# An antibody Fv against elongation factor 1-beta

The surface that this antibody fragment covers on halobacterial elongation factor 1-beta is built mostly from strands and an adjoining loop. It mixes nonpolar side chains with charged ones and with backbone groups open to hydrogen bonding.

Target sequence: MAITDTDTEQTTTTVTAVLAVRIPDSAGDDLATDAECRLGRIEGVRAVTIDGLRDLEPRFTATLVTVAVTIESGAAVEDLREGLSDAVCVDTVDRLVANG

Starting binder: VH: QVQLVQSGAEVKKPGASVKVSCKASGYTSRLLVISWVRQAPGQGIEWMGWIVSGISLRNYAQKVQGRVTMTTDRSTSTAYMDLRSLRSDDTAVYYCARNNVKTRDNPDSSGGLDVWGQGTTVTVSS VL: DVVMTQSPLSLPVTLGQPASISCRSSQSLVDESGDSLLNWFQQRPGQSPRRLIYKASNRSSGVPDRFSGSGSGTDFTLKISRVEAEDVGFYYCMQNLKVPYTFGGGTKVEIK

Predicted complex (target, then binder):
């Protein structure tokens, strides 16, 4: 069957969320880029942008950073929530909302 | 009470780099968020980015992405902004300012640029 | 980017009279807690900006009570109840909801 390329419509949904992300205190030039990179590997995620910084909480070897993000997603919101919640560096997922 | 003191004025040629410092005093938290902004002569104010002291977390405005590096030195409570490949339209007064982000110690903070340095004039001319 | 539009651009005022400056954002500035992340700054001639108002209506420490902020969402106002000579300068609104943080174009307040 040679029509599989025409059976899938690609949709991208803009989703906003507030994430608590664990950022190690160890070396790294740009930890925001590292966090964006790790989140971008979640299935269905096209892009992640850190929109704003909401909270900082120092921990023993890391800092818990609460960020507002915009995610361009090809996945349904419920699948995206599960993927974000399973990510090792993500402590909490809050206010996950699809924006048209 | 936090005070921000910046390094002195700089005159540079196109293609050079400039590194502006911003020393914080009266600082009690391990985590200090510094924004950098600039104001060209007779112009409005343009945000360039922020950096969190104590961890290597930073965000740059797209317009200066690739030409700017923001760093901190915790031992001296100093933030730095390094702008490379200078052009004449980079002539401006550069300010550091604190983002007063919510923390456990200050849960009611707004994070709007509440404390400003005195400004550093950078002139880029042939 | 969130576009911030101020009006008027120039505001000649009479000493002792009220003044009002408008700021509009291209999108809502309401955060997850219900706060509008809109700030007002004063820049006197030759000086650094000074924050007057944060979260739309909260006066920063040391700011005279003749300054007040109001509005929410996308439309905001800074008021000076009785203008004094020291109030001459530029006034800017700024949103800090979404990077890049963006400023309005400024309003020049001057004594006529």
């Amino acid at each position: 069957m040679a029509i599989t390329d025409t059976d899938t419509e690609q949709t991208t949904t803009t989703v906003t969320a507030v994430l608590a992300v664990r950022i190690p205190d160890s070396a790294g030039d740009d930890l925001a880029t590292d966090a964006e990179c790790r989140l971008g590997r979640i299935e269905g995620v096209r892009a992640v942008t850190i929109d704003g910084l909401r909270d900082l909480e120092p921990r023993f070897t890391a800092t818990l950073v609460t960020v507002a993000v915009t995610i361009e997603s090809g996945a349904a919101v419920e699948d995206l929530r599960e993927g974000l919640s399973d990510a090792v560096c993500v402590d909490t997922v809050d206010r996950l909302v699809a924006n048209g | 009470q936090v005070q921000l003191v910046q390094s002195g004025a700089e005159v540079k040629k196109p293609g050079a780099s400039v590194k502006v410092s911003c020393k914080a005093s009266g600082y009690t938290s391990r985590l200090l968020v510094i924004s950098w902004v600039r104001q060209a002569p007779g112009q409005g104010i343009e945000w360039m980015g922020w950096i969190v002291s104590g961890i290597s977390l930073r965000n740059y405005a797209q317009k200066v992405q690739g030409r700017v590096t923001m760093t901190t030195d915790r031992s001296t409570s100093t933030a730095y902004m390094d702008l490379r490949s200078l052009r004449s339209d980079d002539t401006a007064v550069y300010y550091c300012a604190r983002n007063n982000v919510k923390t456990r110690d200050n849960p009611d903070s707004s994070g709007g640029l509440d404390v400003w340095g005195q400004g550093t004039t950078v002139t880029v001319s042939s | 980017d969130v576009v911030m539009t101020q009006s008027p651009l120039s505001l000649p005022v009479t000493l002792g009279q009220p003044a009002s400056i408008s700021c509009r954002s291209s999108q809502s500035l309401v955060d997850e807690s219900g706060d509008s992340l809109l700030n007002w700054f004063q820049q006197r001639p030759g000086q650094s900006p000074r924050r007057l108002i944060y979260k739309a209506s909260n006066r920063s420490s040391g700011v005279p009570d003749r300054f007040s902020g109001s509005g929410s969402g996308t439309d905001f106002t800074l008021k000076i109840s009785r203008v004094e000579a020291e109030d001459v300068g530029f006034y800017y609104c700024m949103q800090n909801l979404k990077v890049p943080y963006t400023f309005g174009g400024g309003t020049k307040v001057e004594i006529k």

Binder residues carry the label HC (heavy chain) or LC (light chain), and unlabelled residues belong to the target. Numbering is sequential along each chain. At the outset, the HC loops cover I23, L53, L56 and P58, while the LC loops meet D51, R54 and R95.

All structures and binding effects here are computed predictions, not measurements. Each step makes one swap in the baseline, the best design so far.

## Step 1: LC V99S

Against the starting baseline, LC V99S is predicted to give a better binder, and it is carried forward. Like valine, serine at this CDR-L3 position rests against D51 and shares a backbone hydrogen bond with it. Elsewhere, HC V101 gains contact with L56. A small polar side chain may suit the acidic neighbour better, though the unchanged local contacts do not establish a cause.

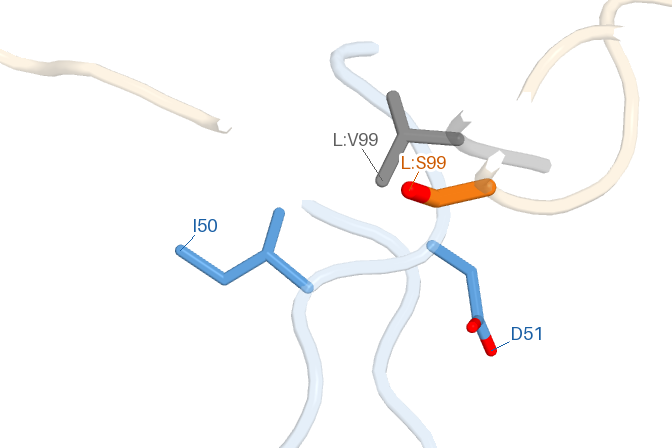
LC V99S, with the old side chain in gray, the new one in orange, and target I50 and D51 in blue. Dashes in these pictures mark polar contacts in a single prediction; the description keeps to bonds found in a majority of the models.

## Step 2: HC T103S

The binder bearing HC T103S is expected to hold the target about as well as the baseline. Both residues only graze D55 and L56 from CDR-H3, so threonine's extra methyl group seems to contribute little. Threonine stays.

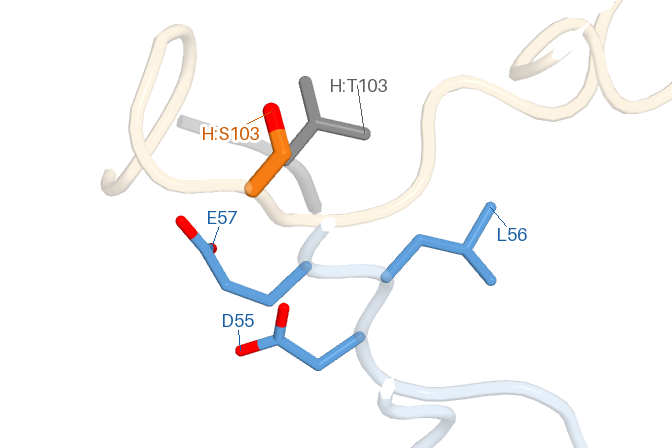
HC T103S beside target D55, L56 and E57.

## Step 3: HC N59E

The HC N59E swap hurts predicted binding and is dropped. Asparagine in CDR-H2 hydrogen-bonds to the backbone of I50, whereas glutamate merely brushes I50 and A32. An amide can donate a hydrogen bond and a carboxylate cannot, which plausibly explains the loss. A new contact between HC L57 and V65 does not compensate.

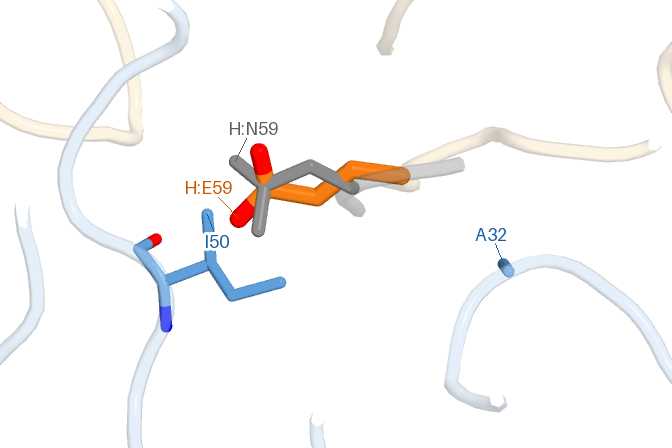
HC N59E with target A32 and I50.

## Step 4: HC L31N

Relative to the baseline, HC L31N is predicted to leave binding about the same. Leucine in CDR-H1 lies against L56 and P58; asparagine instead hydrogen-bonds to T63, and HC G54 gains a backbone bond with S26. The polar gains may offset the lost nonpolar contact. Leucine stays.

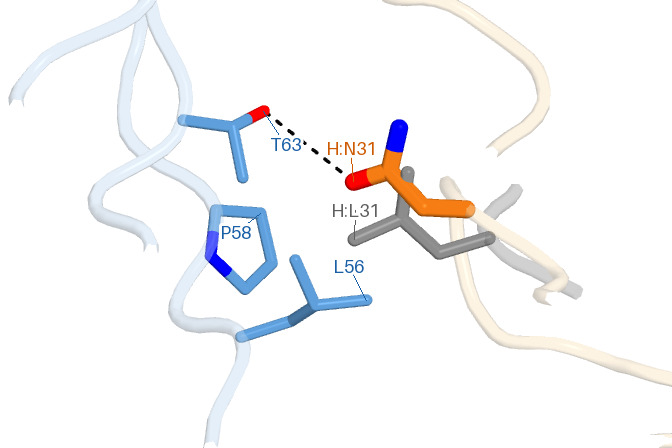
HC L31N near target L56, P58 and T63.

## Step 5: HC L31V

With HC L31V, the modelled binder sticks about as well as the baseline. The shorter valine still reaches L56 and P58, apparently doing leucine's job. HC S56 also meets A32 and HC L57 meets V65, without evident benefit, and the swap is not kept.

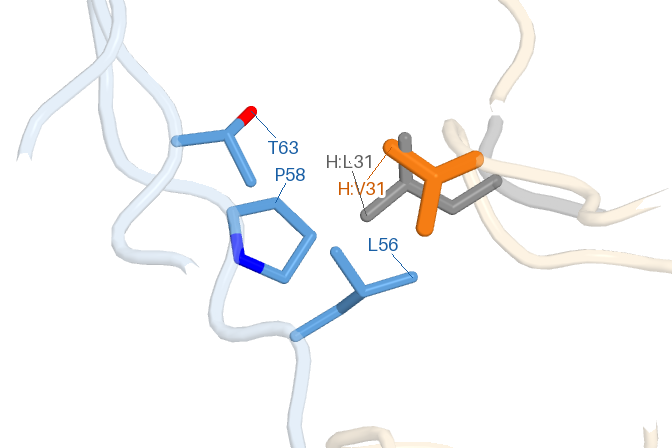
HC L31V near target L56, P58 and T63.

## Step 6: HC I55Y

HC I55Y weakens computed binding and is discarded. Isoleucine in CDR-H2 sits against T63. Tyrosine keeps that contact, reaches I23, and hydrogen-bonds to D25 and T63. The added contacts do not explain a decline; perhaps accommodating the large ring costs more than they return.

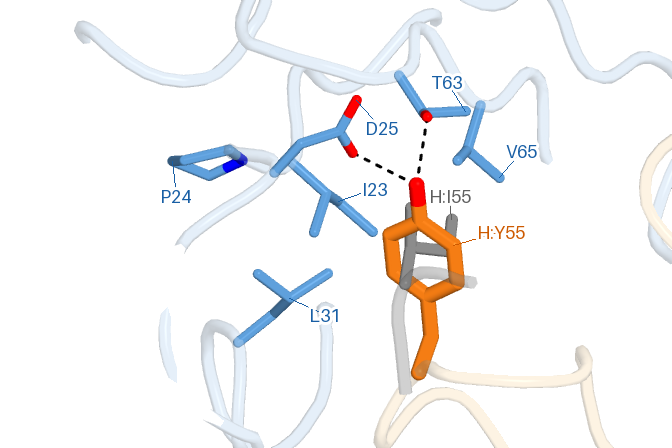
HC I55Y among target residues including I23, D25 and T63.

## Step 7: HC L31P

Compared with the baseline, HC L31P is predicted to yield a roughly equivalent binder. Proline retains contact with P58 but gives up L56, suggesting that leucine's touch on L56 is dispensable. The baseline stands.

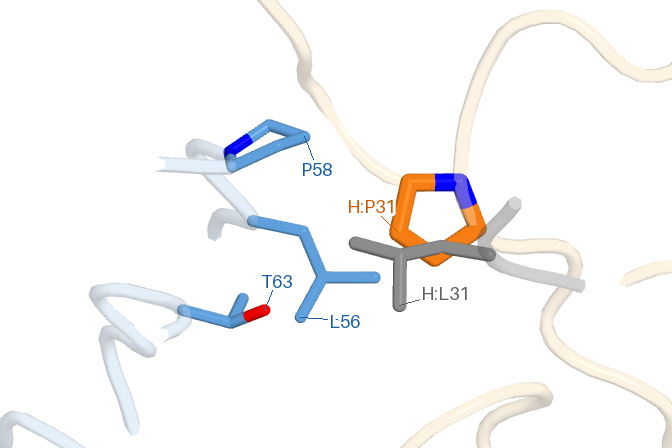
HC L31P with target L56, P58 and T63.

## Step 8: LC L37M

The binder carrying LC L37M is expected to attach about as well as the baseline. Leucine in CDR-L1 only skims R54, and methionine makes no lasting target contact, so little seems to be at stake. HC L57 picks up V65, but the swap is not adopted.

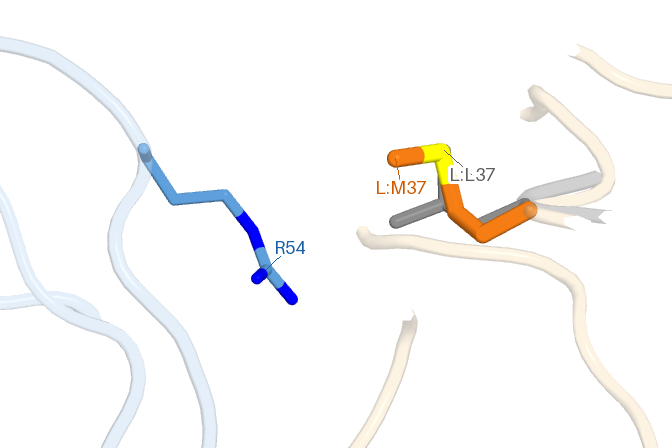
LC L37M and target R54.

## Step 9: HC R30P

The HC R30P swap is about neutral for predicted binding. Arginine in CDR-H1 forms a salt bridge with D25, leans on P58, and hydrogen-bonds to T63 and the R59 backbone. Proline keeps only a faint touch on P58. Arginine stays, but its polar bonds may earn little once the costs of shedding water and ordering a long side chain are paid.

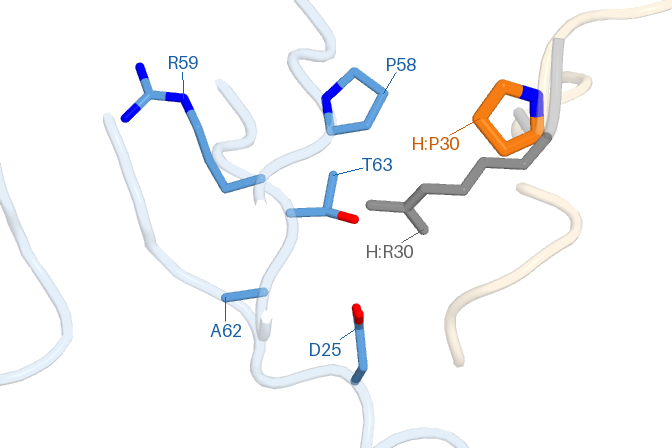
HC R30P with target D25, P58, R59, A62 and T63.

## Step 10: LC D31L

Against the baseline, LC D31L is predicted to make little difference. Aspartate in CDR-L1 scarcely reaches R54, whereas leucine settles against it, and HC T103 gains contact with L56. However, LC E32 loses its contacts with V18 and R54, including the salt bridge. These changes may cancel, and aspartate remains.

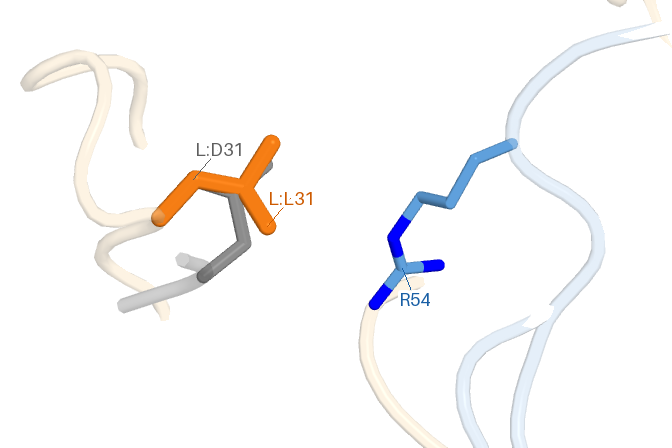
LC D31L beside target R54.

## Step 11: HC S56Y

The binder with HC S56Y is modelled as gripping the target about as well as the baseline. In the current baseline, this CDR-H2 serine only grazes D29. Tyrosine brushes I23, A27, G28, D29 and T33, while HC L57 gains V65. Wider reach without close fit appears to add little, so serine stays.

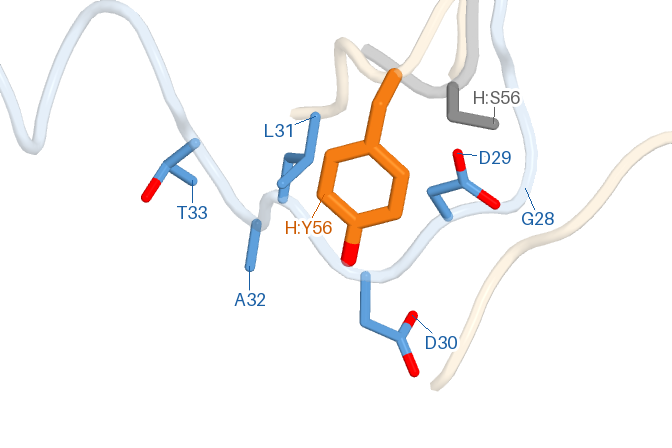
HC S56Y alongside the target stretch from G28 to T33.

## Step 12: HC S56A

HC S56A has a roughly neutral computed effect on binding. Alanine sits more snugly against D29 than serine does and forms a backbone hydrogen bond with A32. The contacts do not explain why this brings no gain. The baseline is retained.

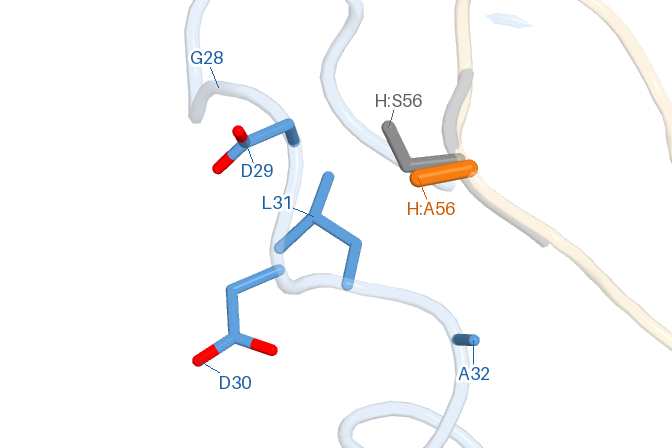
HC S56A alongside the target stretch from G28 to A32.

## Step 13: HC L57P

Relative to the baseline, HC L57P is predicted to make a far poorer binder and is rejected. Leucine contacts I23, and proline contacts both I23 and target L31. HC W50 also meets target L31, HC R58 forms a backbone bond with it, and HC S56 meets G28. Proline restricts the backbone and lacks an amide hydrogen, so these new contacts may reflect an unfavorable reshaping of CDR-H2.

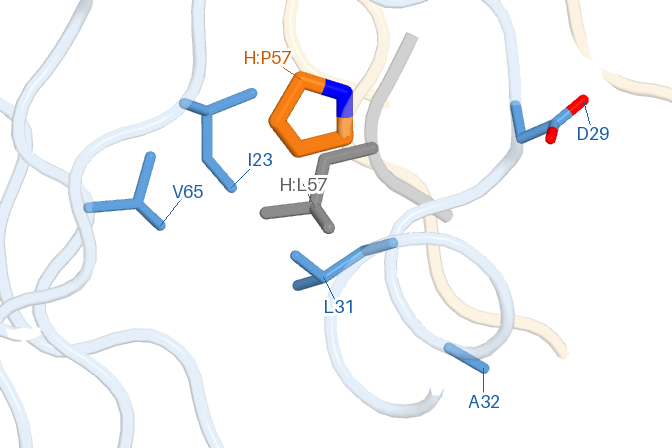
HC L57P with target I23, D29, L31, A32 and V65.

## Step 14: HC L31F

The binder bearing HC L31F is predicted to stick better than the baseline and replaces it. Phenylalanine keeps leucine's contacts with L56 and P58 and extends to T63. Asparagine, valine and proline each engage only part of this patch, so spanning it with a broad ring may be what helps.

The light chain's contacts shift too, and may contribute. LC K98 and LC S99 no longer nestle against D51, and LC S99 trades its backbone-to-backbone bond for one from its backbone to the D51 side chain. LC K98 gains a hydrogen bond to T70, and LC Y101 gains one to the D51 backbone.

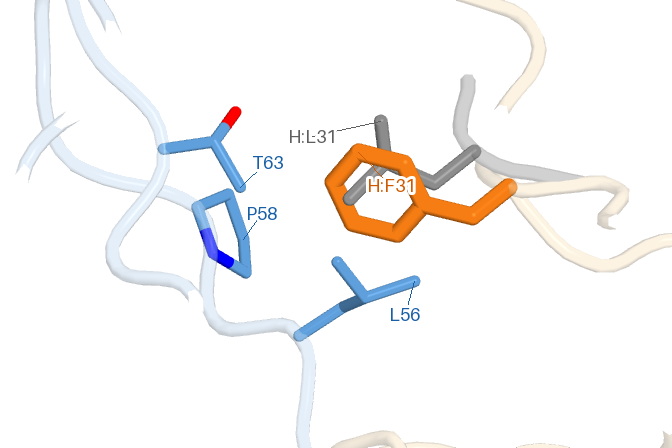
HC L31F near target L56, P58 and T63.

## Step 15: HC V33F

The HC V33F swap impairs modelled binding, so valine stays. Either residue contacts L53 from CDR-H1. With phenylalanine, HC V52 also meets L53, HC V101 meets R54, and HC K102 forms a backbone bond with R54. The ring finds no new partner of its own and may push its neighbours into a less favorable fit.

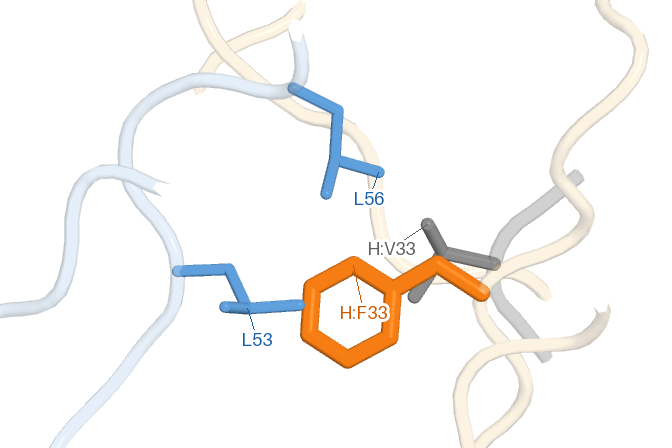
HC V33F with target L53 and L56.

## Step 16: LC Y101A

Compared with the baseline, LC Y101A is expected to leave binding much as it is. The CDR-L3 tyrosine hydrogen-bonds to the D51 backbone, while alanine has no stable target contact. That bond therefore seems unlikely to be the main source of the gain in step 14. Tyrosine is retained.

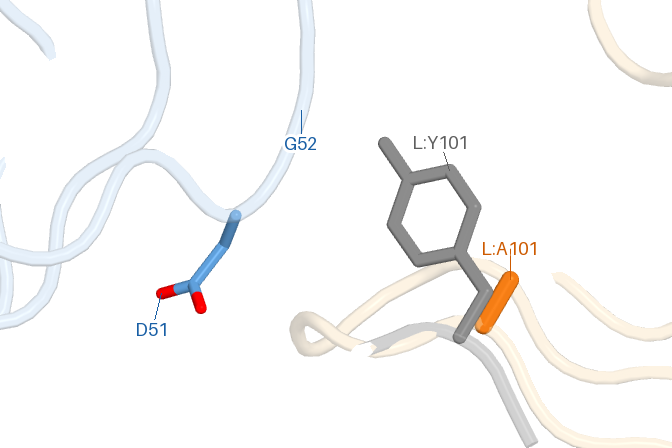
LC Y101A beside target D51 and G52.

## Step 17: HC R30T

With HC R30T, the binder is predicted to hold on about as well as the baseline. Arginine now rests only against P58, and threonine makes no persistent contact. As with proline, removing the arginine appears to cost little. The swap is not kept.

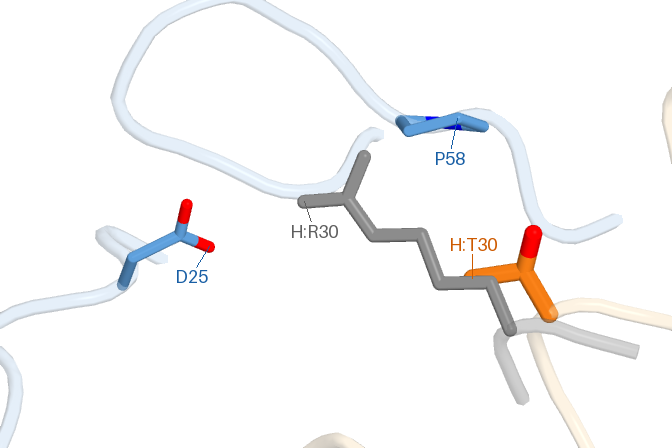
HC R30T with target D25 and P58.

## Step 18: HC I55F

HC I55F hurts computed binding, and isoleucine stays. Phenylalanine adds I23 and V65 to the existing T63 contact, while HC V101 loses L56. Since tyrosine also fares worse here, aromatic bulk is a likelier cause than tyrosine's hydroxyl group.

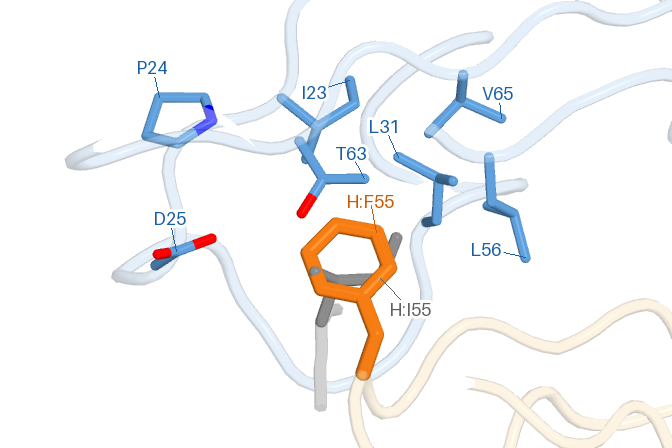
HC I55F among target residues including I23, L56, T63 and V65.

## The final design

The best design combines LC V99S and HC L31F. It is predicted to bind far better than the starting design, with moderate confidence in the modelled interface.

Final binder: VH: QVQLVQSGAEVKKPGASVKVSCKASGYTSRFLVISWVRQAPGQGIEWMGWIVSGISLRNYAQKVQGRVTMTTDRSTSTAYMDLRSLRSDDTAVYYCARNNVKTRDNPDSSGGLDVWGQGTTVTVSS VL: DVVMTQSPLSLPVTLGQPASISCRSSQSLVDESGDSLLNWFQQRPGQSPRRLIYKASNRSSGVPDRFSGSGSGTDFTLKISRVEAEDVGFYYCMQNLKSPYTFGGGTKVEIK

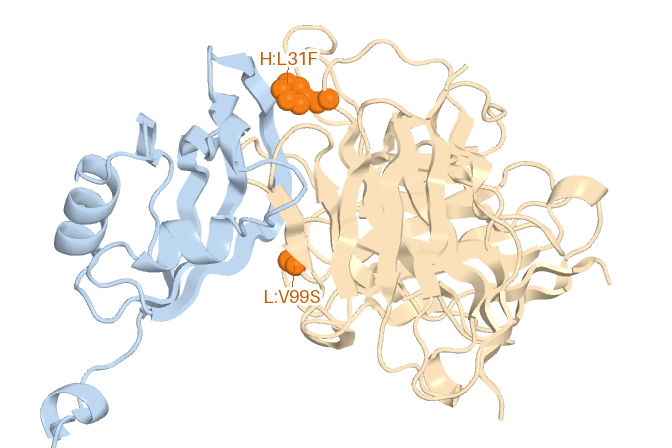
The final complex, with the target in pale blue, the binder in pale orange, and the side chains from LC V99S and HC L31F as orange spheres.

## What this target wants from a binder

The predictions favor nonpolar cover over the target's strands, sized to each site. An aromatic ring at HC 31 spans L56, P58 and T63, whereas the smaller HC V33 and HC I55 suit L53 and T63. HC W50 and HC V101, neither varied here, extend the cover across I50, L53 and L56, and HC L57 lies against V65.

Among polar positions, the predictions favor a small serine at LC 99 beside D51 and an amide at HC 59 for the I50 backbone. Salt bridges join LC E32 to R54, LC K98 to D51 and HC K102 to D55, although no swap isolates their worth. HC 30, 56 and 103 and LC 31, 37 and 101 tolerate the replacements tried.

The changes to avoid, on these predictions, are aromatic bulk at HC 33 or HC 55, glutamate at HC 59 and, above all, proline at HC 57. On this surface, additional contacts alone are a poor guide to a better fit.